The target is a sulfurtransferase TusA family protein from Gammaproteobacteria.

Target sequence: MTAPTTVDARGLLCPMPVIRVQDKARGLSSGSRLELLATDAGVHVDVPAWCRVHGHVVKACYEQDGEISMLIELGGALPGNNP

Starting nanobody, numbered sequentially along the chain: EVQLLESGGGLVQAGDSLRLSCAASGRTLSDDAMGWFRQAPGKEREFVAAISWVIGRPYYADSVKGRFTISRDNAKNTVYLQMNSLKPEDTAIYYCAAPKNPIAKKVDRAEDYAYWGQGTQVTVSS

In silico complex, binder last:
């Protein structure tokens, strides 16, 4: 199992964490895993929404002291959509 | 169904080290975290450290940062807590725990954990 690629978006406000995740996802294949680090609570809404549109899944989400770690698994169920 | 078994506790002197182990059974490696909590007599259960299985990202209580190190061995379904520079204040029963659900959980909240071991005693004498 390949270790997830980390996207560090701590300190960034929406929509920047989702944009950073989307940019990183473009270089990765279906089944790849990403860890998003964020501090803007808006990722709890924005990232699952982005995942639903693109066929991705949030696999885990933990936080401590306002720092959020989301594990995202990239899908390929919607090949006509860009990541 | 998850079953958790702690080991490695004991009686040591201040400044000594101990390594605790928590073996998980009845689960496959997943995206869940595993945490260590401790409870001293007459006190509430307190967060110590946690680590996620897949990412391996460690989390620590401020009181143990720099002294304790959490790690995991995915092949053995085991989490370790290396405790260095032990102080009498570290005396407690140490419990490992696993959450109900890996999504939207605060890693340092005991109420977010559903599965608990029976605990291992750590006693640090001065």
């Amino acid at each position: 199992m390949t270790a997830p690629t980390t996207v560090d978006a701590r300190g960034l406000l929406c929509p920047m964490p989702v944009i950073r995740v989307q940019d990183k996802a473009r270089g990765l294949s279906s089944g790849s895993r990403l860890e998003l680090l964020a501090t803007d609570a808006g990722v709890h809404v924005d990232v699952p929404a982005w995942c639903r549109v693109h066929g991705h899944v949030v696999k885990a989400c933990y936080e401590q002291d306002g720092e959020i770690s989301m594990l995202i698994e990239l899908g390929g169920a919607l090949p006509g959509n860009n990541p | 169904e998850v079953q958790l078994l702690e080991s490695g506790g004991g009686l040591v002197q201040a400044g000594d080290s101990l390594r605790l182990s928590c073996a998980a059974s009845g689960r496959t490696l997943s995206d869940d975290a595993m945490g260590w909590f401790r409870q001293a007599p007459g006190k509430e259960r307190e967060f110590v450290a946690a680590i996620s299985w897949v990412i391996g990202r460690p989390y620590y209580a401020d009181s143990v940062k720099g002294r304790f190190t959490i790690s995991r061995d995915n092949a053995k379904n085991t989490v370790y807590l290396q405790m260095n520079s032990l102080k009498p204040e570290d005396t407690a029963i140490y419990y490992c725990a696993a959450p109900k659900n890996p999504i939207a959980k605060k890693v340092d909240r005991a109420e977010d954990y559903a599965y608990w071991g029976q605990g291992t005693q750590v006693t640090v004498s001065s």

Every structure and outcome here is a computed prediction, not a laboratory measurement.

Mutant 1 is K106P+D108R, in CDR3. K106 rests against the target's E63, and D108 lies near the like-charged target D65. Compared with the starting design, our first template, it is predicted to reduce affinity. No reliable pose emerges. Proline may distort the neighboring backbone, which pairs with a target strand, but the two effects cannot be separated.

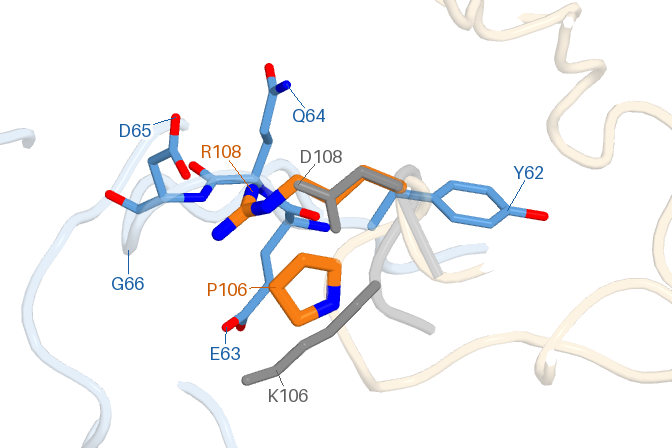
K106P+D108R laid onto the earlier pose near target E63, Q64 and D65, with old side chains gray, new ones orange and target residues blue. The close-ups each come from a single predicted structure, whose polar contacts are dashed; the text follows the consensus of the predictions, so the two can differ.

Mutant 2 is Y59T, in CDR2, where the tyrosine packs against target Q64. In the model, it renders the binder far less sticky, with no dependable pose. Threonine is probably too short to replace the ring's broad contact.

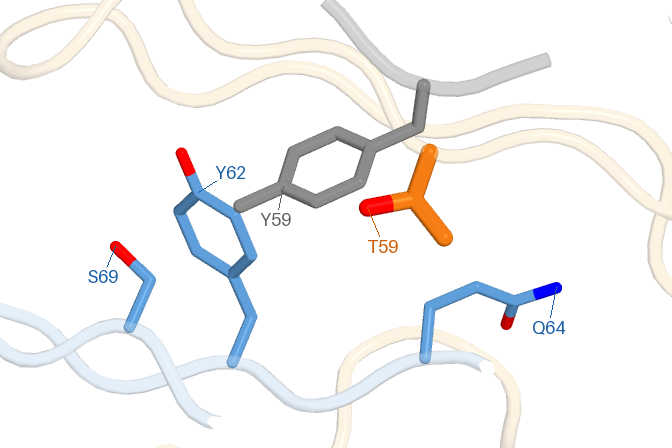
Y59T beside target Y62, Q64 and S69.

Mutant 3 is P102N. This CDR3 proline touches target A60 and Y62 and makes a backbone hydrogen bond with C61. The variant is expected to bind about as well as the template. Asparagine keeps those contacts and adds a hydrogen bond to Y62, so the proline ring seems dispensable. It is not adopted.

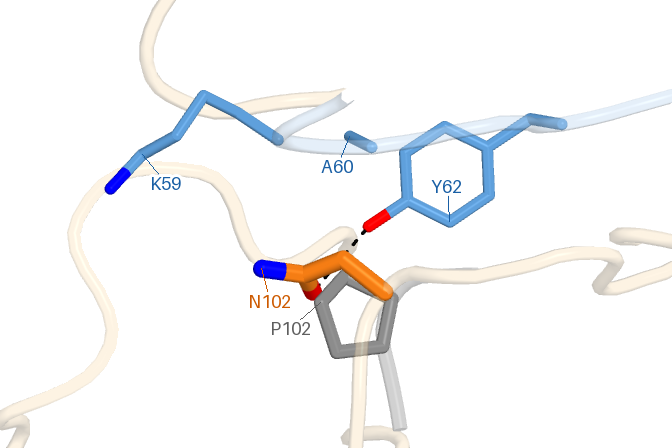
P102N beside target K59, A60 and Y62.

Mutant 4 is I55T, in CDR2, where isoleucine lies against target E35 and L71. It is predicted to preserve affinity, and the template stands. Threonine keeps E35 but loses L71, and some CDR3 contacts with target C61 and Y62 fade, apparently at little cost.

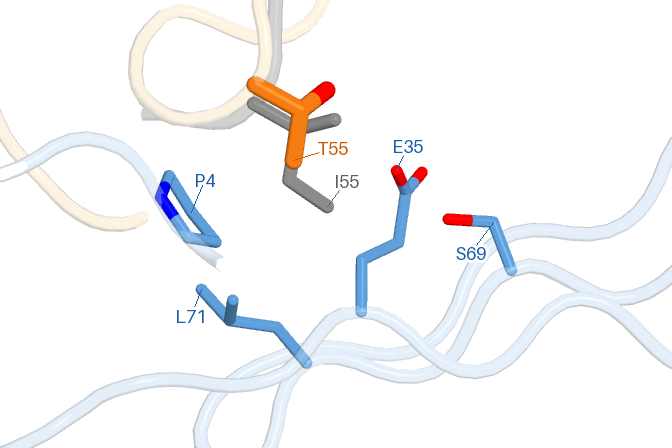
I55T among target P4, E35, S69 and L71.

Mutant 5 is A33R, in CDR1. Alanine touches target Y62 and hydrogen-bonds to it through the backbone. The modelled binder is no more or less sticky, so alanine stays. Arginine bonds to the target's C61 backbone, and binder S52, I55 and Y59 join it on Y62, but binder P102 loses its contacts. Gains and losses may cancel.

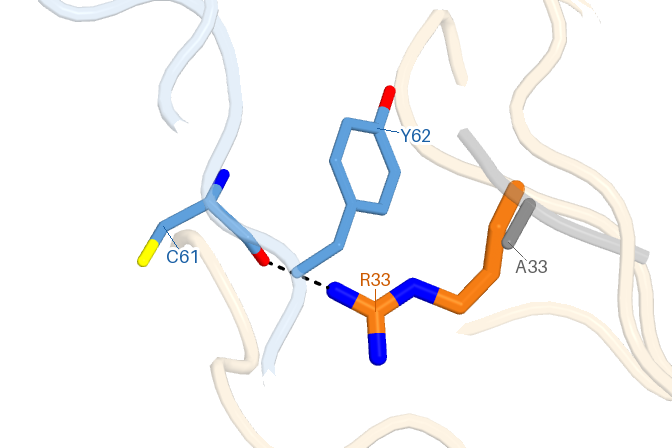
A33R beside target C61 and Y62.

Mutant 6 is I103L+A104N+K106R, in CDR3. I103 covers target V58, K59 and A60, A104 pairs with the backbone of C61, and K106 touches E63. This variant is predicted to bind more avidly and becomes the template. Leucine gives up K59 and the other contacts persist, which leaves the gain unexplained and shared among the three mutations.

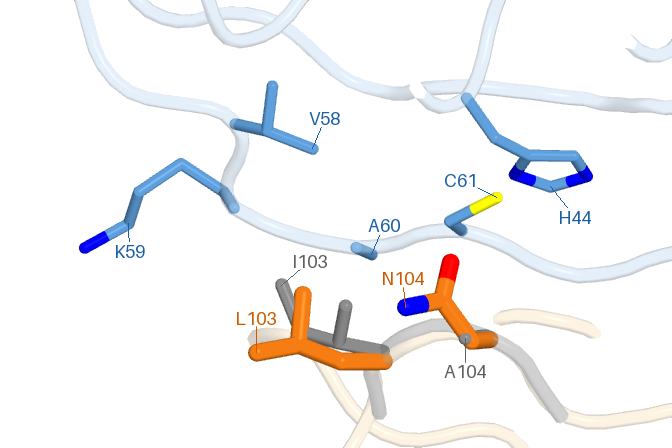
I103L+A104N near target H44 and V58 through C61.

Mutant 7 is D31E+L103E+D108S. In this template, CDR1's D31 forms a salt bridge with target K59, L103 packs on V58 and A60, and D108 remains near D65. Predicted affinity falls sharply, and the model finds no convincing pose. A charge against nonpolar V58 and A60 is a plausible cause, though it is not tested alone.

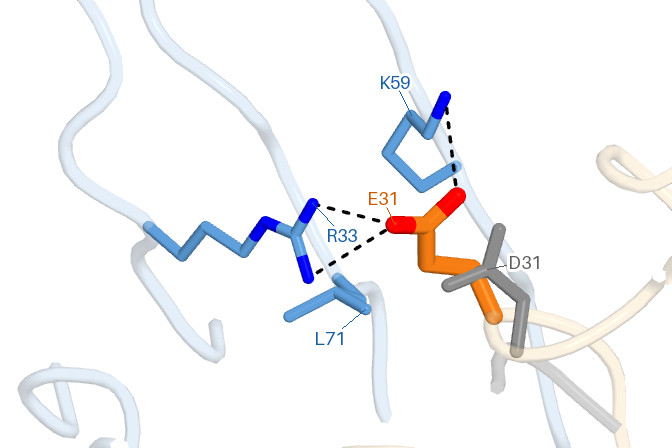
D31E near target R33, K59 and L71.

Mutant 8 is I55L+P102I. I55 contacts target E35 and L71, while P102 contacts A60, C61 and Y62. The pair renders the modelled binder much less sticky, without a trustworthy pose. Each position has tolerated a small polar residue, so the trouble may be shape or bulk at either one.

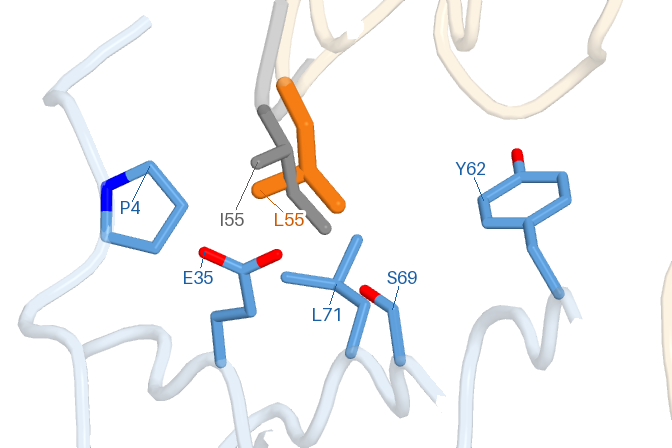
I55L among target P4, E35, Y62 and L71.

Mutant 9 is L103F+N104T+V107L. L103 sits on target V58 and A60, N104 pairs with the C61 backbone, and V107 pairs with the E63 backbone while touching Y62 and Q64. The variant is expected to bind far less avidly, and its placement is uncertain. Larger or differently branched side chains may disturb the close backbone pairing.

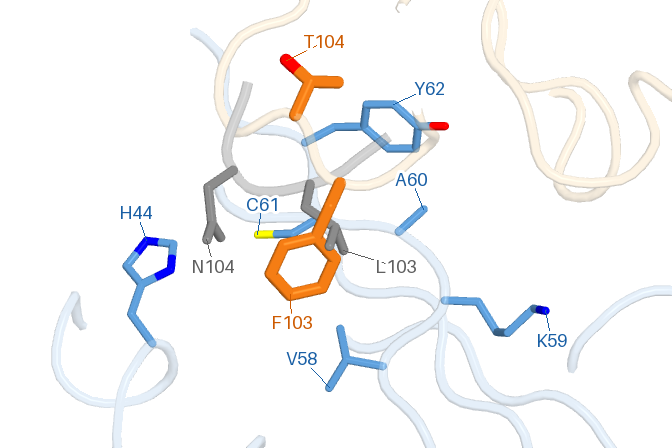
L103F+N104T near target H44 and V58 through Y62.

Mutant 10 is A33L, again at the alanine that touches and hydrogen-bonds to target Y62. It is predicted to enhance affinity and becomes the template. Leucine keeps both interactions, binder D31 gains a backbone hydrogen bond to Y62, and binder R106 eases away from target E63. Leucine probably covers the aromatic ring better than alanine, without arginine's displacement of binder P102.

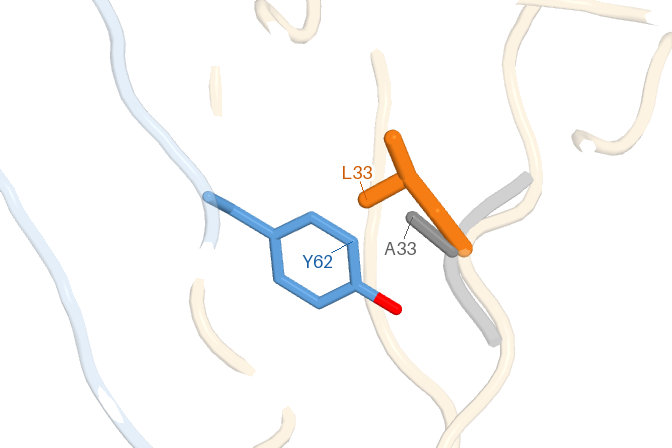
A33L beside target Y62.

Mutant 11 is V54L+P102H+N104L. CDR2's V54 touches target L71, P102 contacts A60, C61 and Y62, and N104 pairs with C61. In the model, the binder becomes far less sticky. L54 adds target R33 and L104 reaches target H44, but H102 makes no lasting contact, and neither 102 nor 104 keeps its backbone bond to C61. The added packing seems a poor substitute for those bonds.

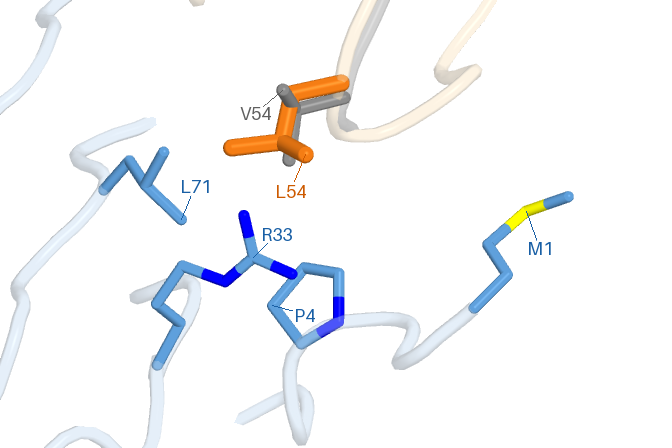
V54L near target M1, P4, R33 and L71.

Mutant 12 is R106E, at an arginine that now only grazes target E63. The variant is predicted to bind less avidly. Glutamate lies against E63, acid beside acid, so repulsion is the likely reason. Even a marginal position can matter through its charge.

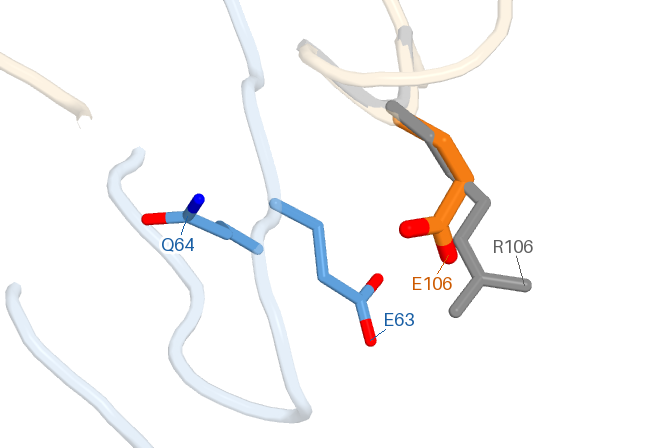
R106E beside target E63 and Q64.

Mutant 13 is I55E+D108Y. I55 lies on target E35 and L71, and D108 is near D65. The pair is predicted to reduce affinity greatly, and no credible pose results. Glutamate beside target E35 may be repelled, although the bulky tyrosine could also contribute.

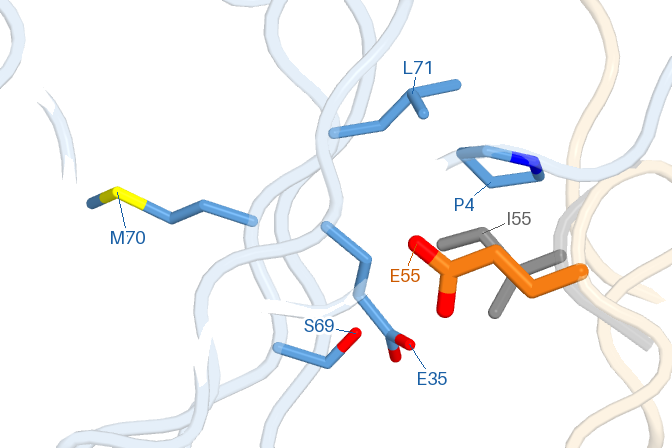
I55E laid onto the earlier pose near target P4, E35 and L71.

Mutant 14 is L29T+I55L+R57S. CDR1's L29 has no regular target contact, I55 touches target E35 and L71, and CDR2's R57 forms a salt bridge with E35 and packs on L37. The computed binder is much less sticky. T29 stays out of contact, L55 trades L71 for target P4, and S57 hardly reaches E35. Losing the salt bridge is a likely cost, though I55L was also in mutant 8.

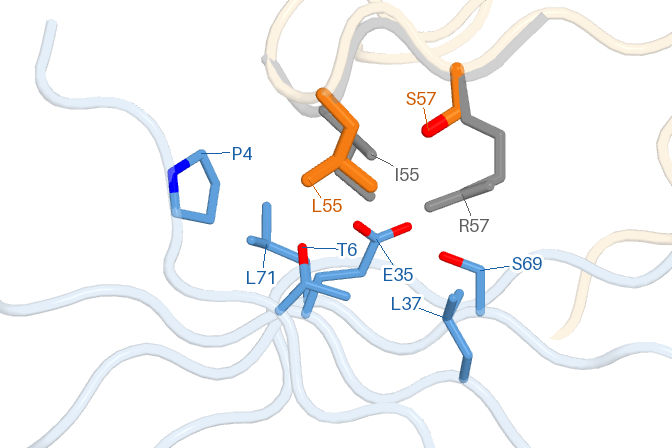
I55L+R57S near target P4, E35, L37 and L71.

Mutant 15 is L29V+L33G+L103F. L29 is off the interface, L33 packs on target Y62, and L103 lies on V58 and A60. The variant is expected to bind far less avidly. Glycine keeps the backbone hydrogen bond to Y62 but has no side chain to cover the ring, which may explain the drop. F103 adds target K59, yet could share the blame.

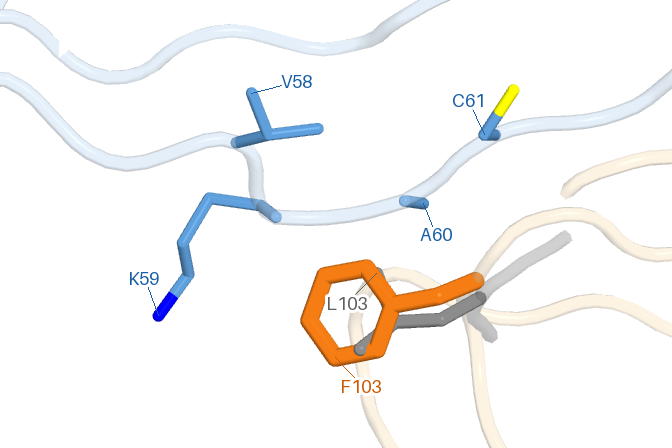
L103F beside target V58 through C61.

Mutant 16 is W53G+K105I. CDR2's W53 makes no consistent target contact, while K105 pairs with the backbone of target C61 and E63 and packs on Y62. The pair is predicted to enhance affinity and becomes the template. I105 keeps lysine's contacts, and G53 makes none. Binder S30 now touches target K59 and bonds to its backbone, while a D31 side-chain bond to Y62 replaces the backbone bonds from binder D31 and L33. Isoleucine may suit the strand and the ring, or removing tryptophan may let CDR1 settle differently.

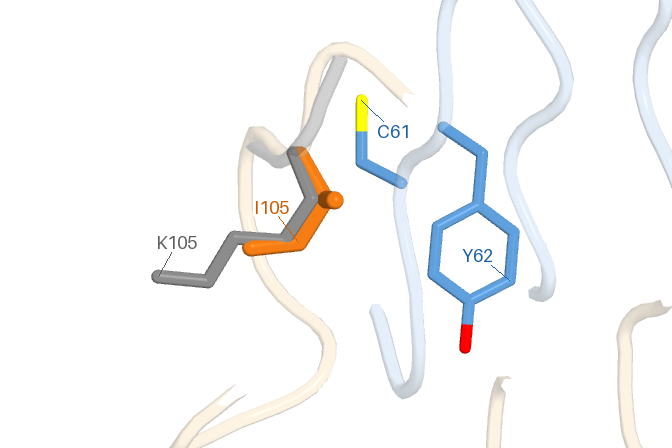
K105I beside target C61 and Y62.

Mutant 17 is S30F+D31G+D108N. S30 holds target K59, D31 contacts A60 and Y62, and D108 sits near D65. The modelled binder becomes less sticky. N108 hydrogen-bonds to target Q64 and D65, but F30 and G31 lose contact. The loss in CDR1 may outweigh the relief of charge repulsion.

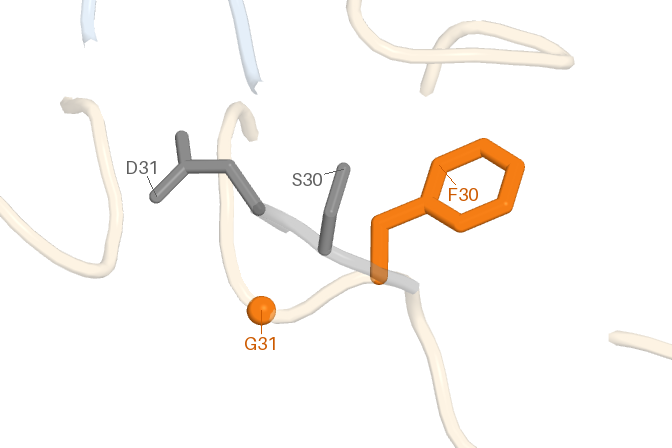
S30F+D31G, with the old binder laid onto the new pose and no target residue close enough to draw.

Mutant 18 is L103M+I105F. L103 packs on target V58 and A60, and I105 on Y62 while pairing with C61 and E63. The variant is predicted to bind much less avidly. Both new residues keep these contacts, but binder S30 loses target K59 and binder D31 loses A60. The larger shapes may shift CDR1, though the contacts hardly explain so large a drop.

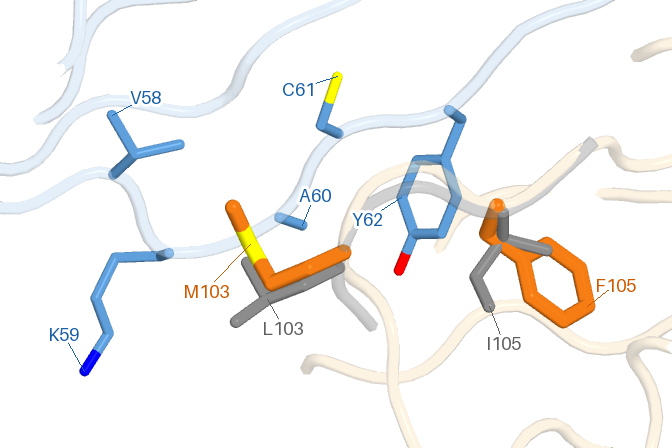
L103M+I105F beside target V58 through Y62.

Mutant 19 is D31V, at the aspartate that touches target A60 and hydrogen-bonds to Y62. It is predicted to preserve affinity, so the template stays. V31 and binder S30 lose contact, while binder D32 and L33 form hydrogen bonds to Y62. These CDR1 contacts thus seem replaceable, so their loss alone may not explain mutants 17 and 18.

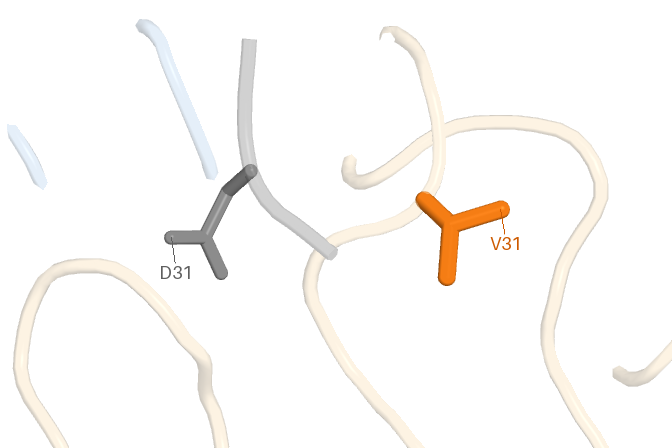
D31V, with the old binder laid onto the new pose and no target residue close enough to draw.

The best design is mutant 16, carrying A33L+W53G+I103L+A104N+K105I+K106R. Its interface is modelled with confidence, and it is predicted to bind far better than the start.

Final sequence: EVQLLESGGGLVQAGDSLRLSCAASGRTLSDDLMGWFRQAPGKEREFVAAISGVIGRPYYADSVKGRFTISRDNAKNTVYLQMNSLKPEDTAIYYCAAPKNPLNIRVDRAEDYAYWGQGTQVTVSS

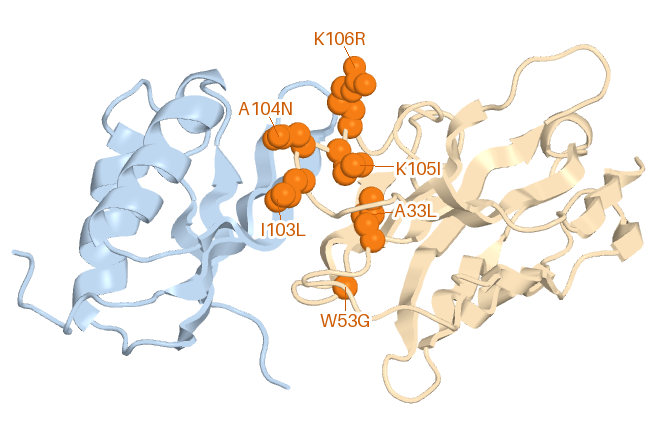
The final complex, with the target pale blue, the binder pale orange and side chains that differ from the start as orange spheres.

The predictions favor a CDR3 whose positions 102, 104, 105 and 107 pair with the backbone of target C61 and E63, with proline or asparagine at 102. They favor medium-sized aliphatic side chains around that strand: binder L33, I105 and V107 on target Y62, and L103 on V58 and A60. Only L33 improves the prediction as a single mutation. In CDR2, they favor tyrosine at 59 against target Q64, arginine at 57 against E35, and isoleucine or threonine at 55. Binder position 31 is more forgiving.

The predictions disfavor an acid at binder 106, a short side chain at 59 and, on evidence from combined mutations only, an acid at 55 or 103 and bulky rings at 102, 103 or 105. Binder D108 remains near target D65, but no mutant that replaces it is predicted to bind better, and none tests it alone.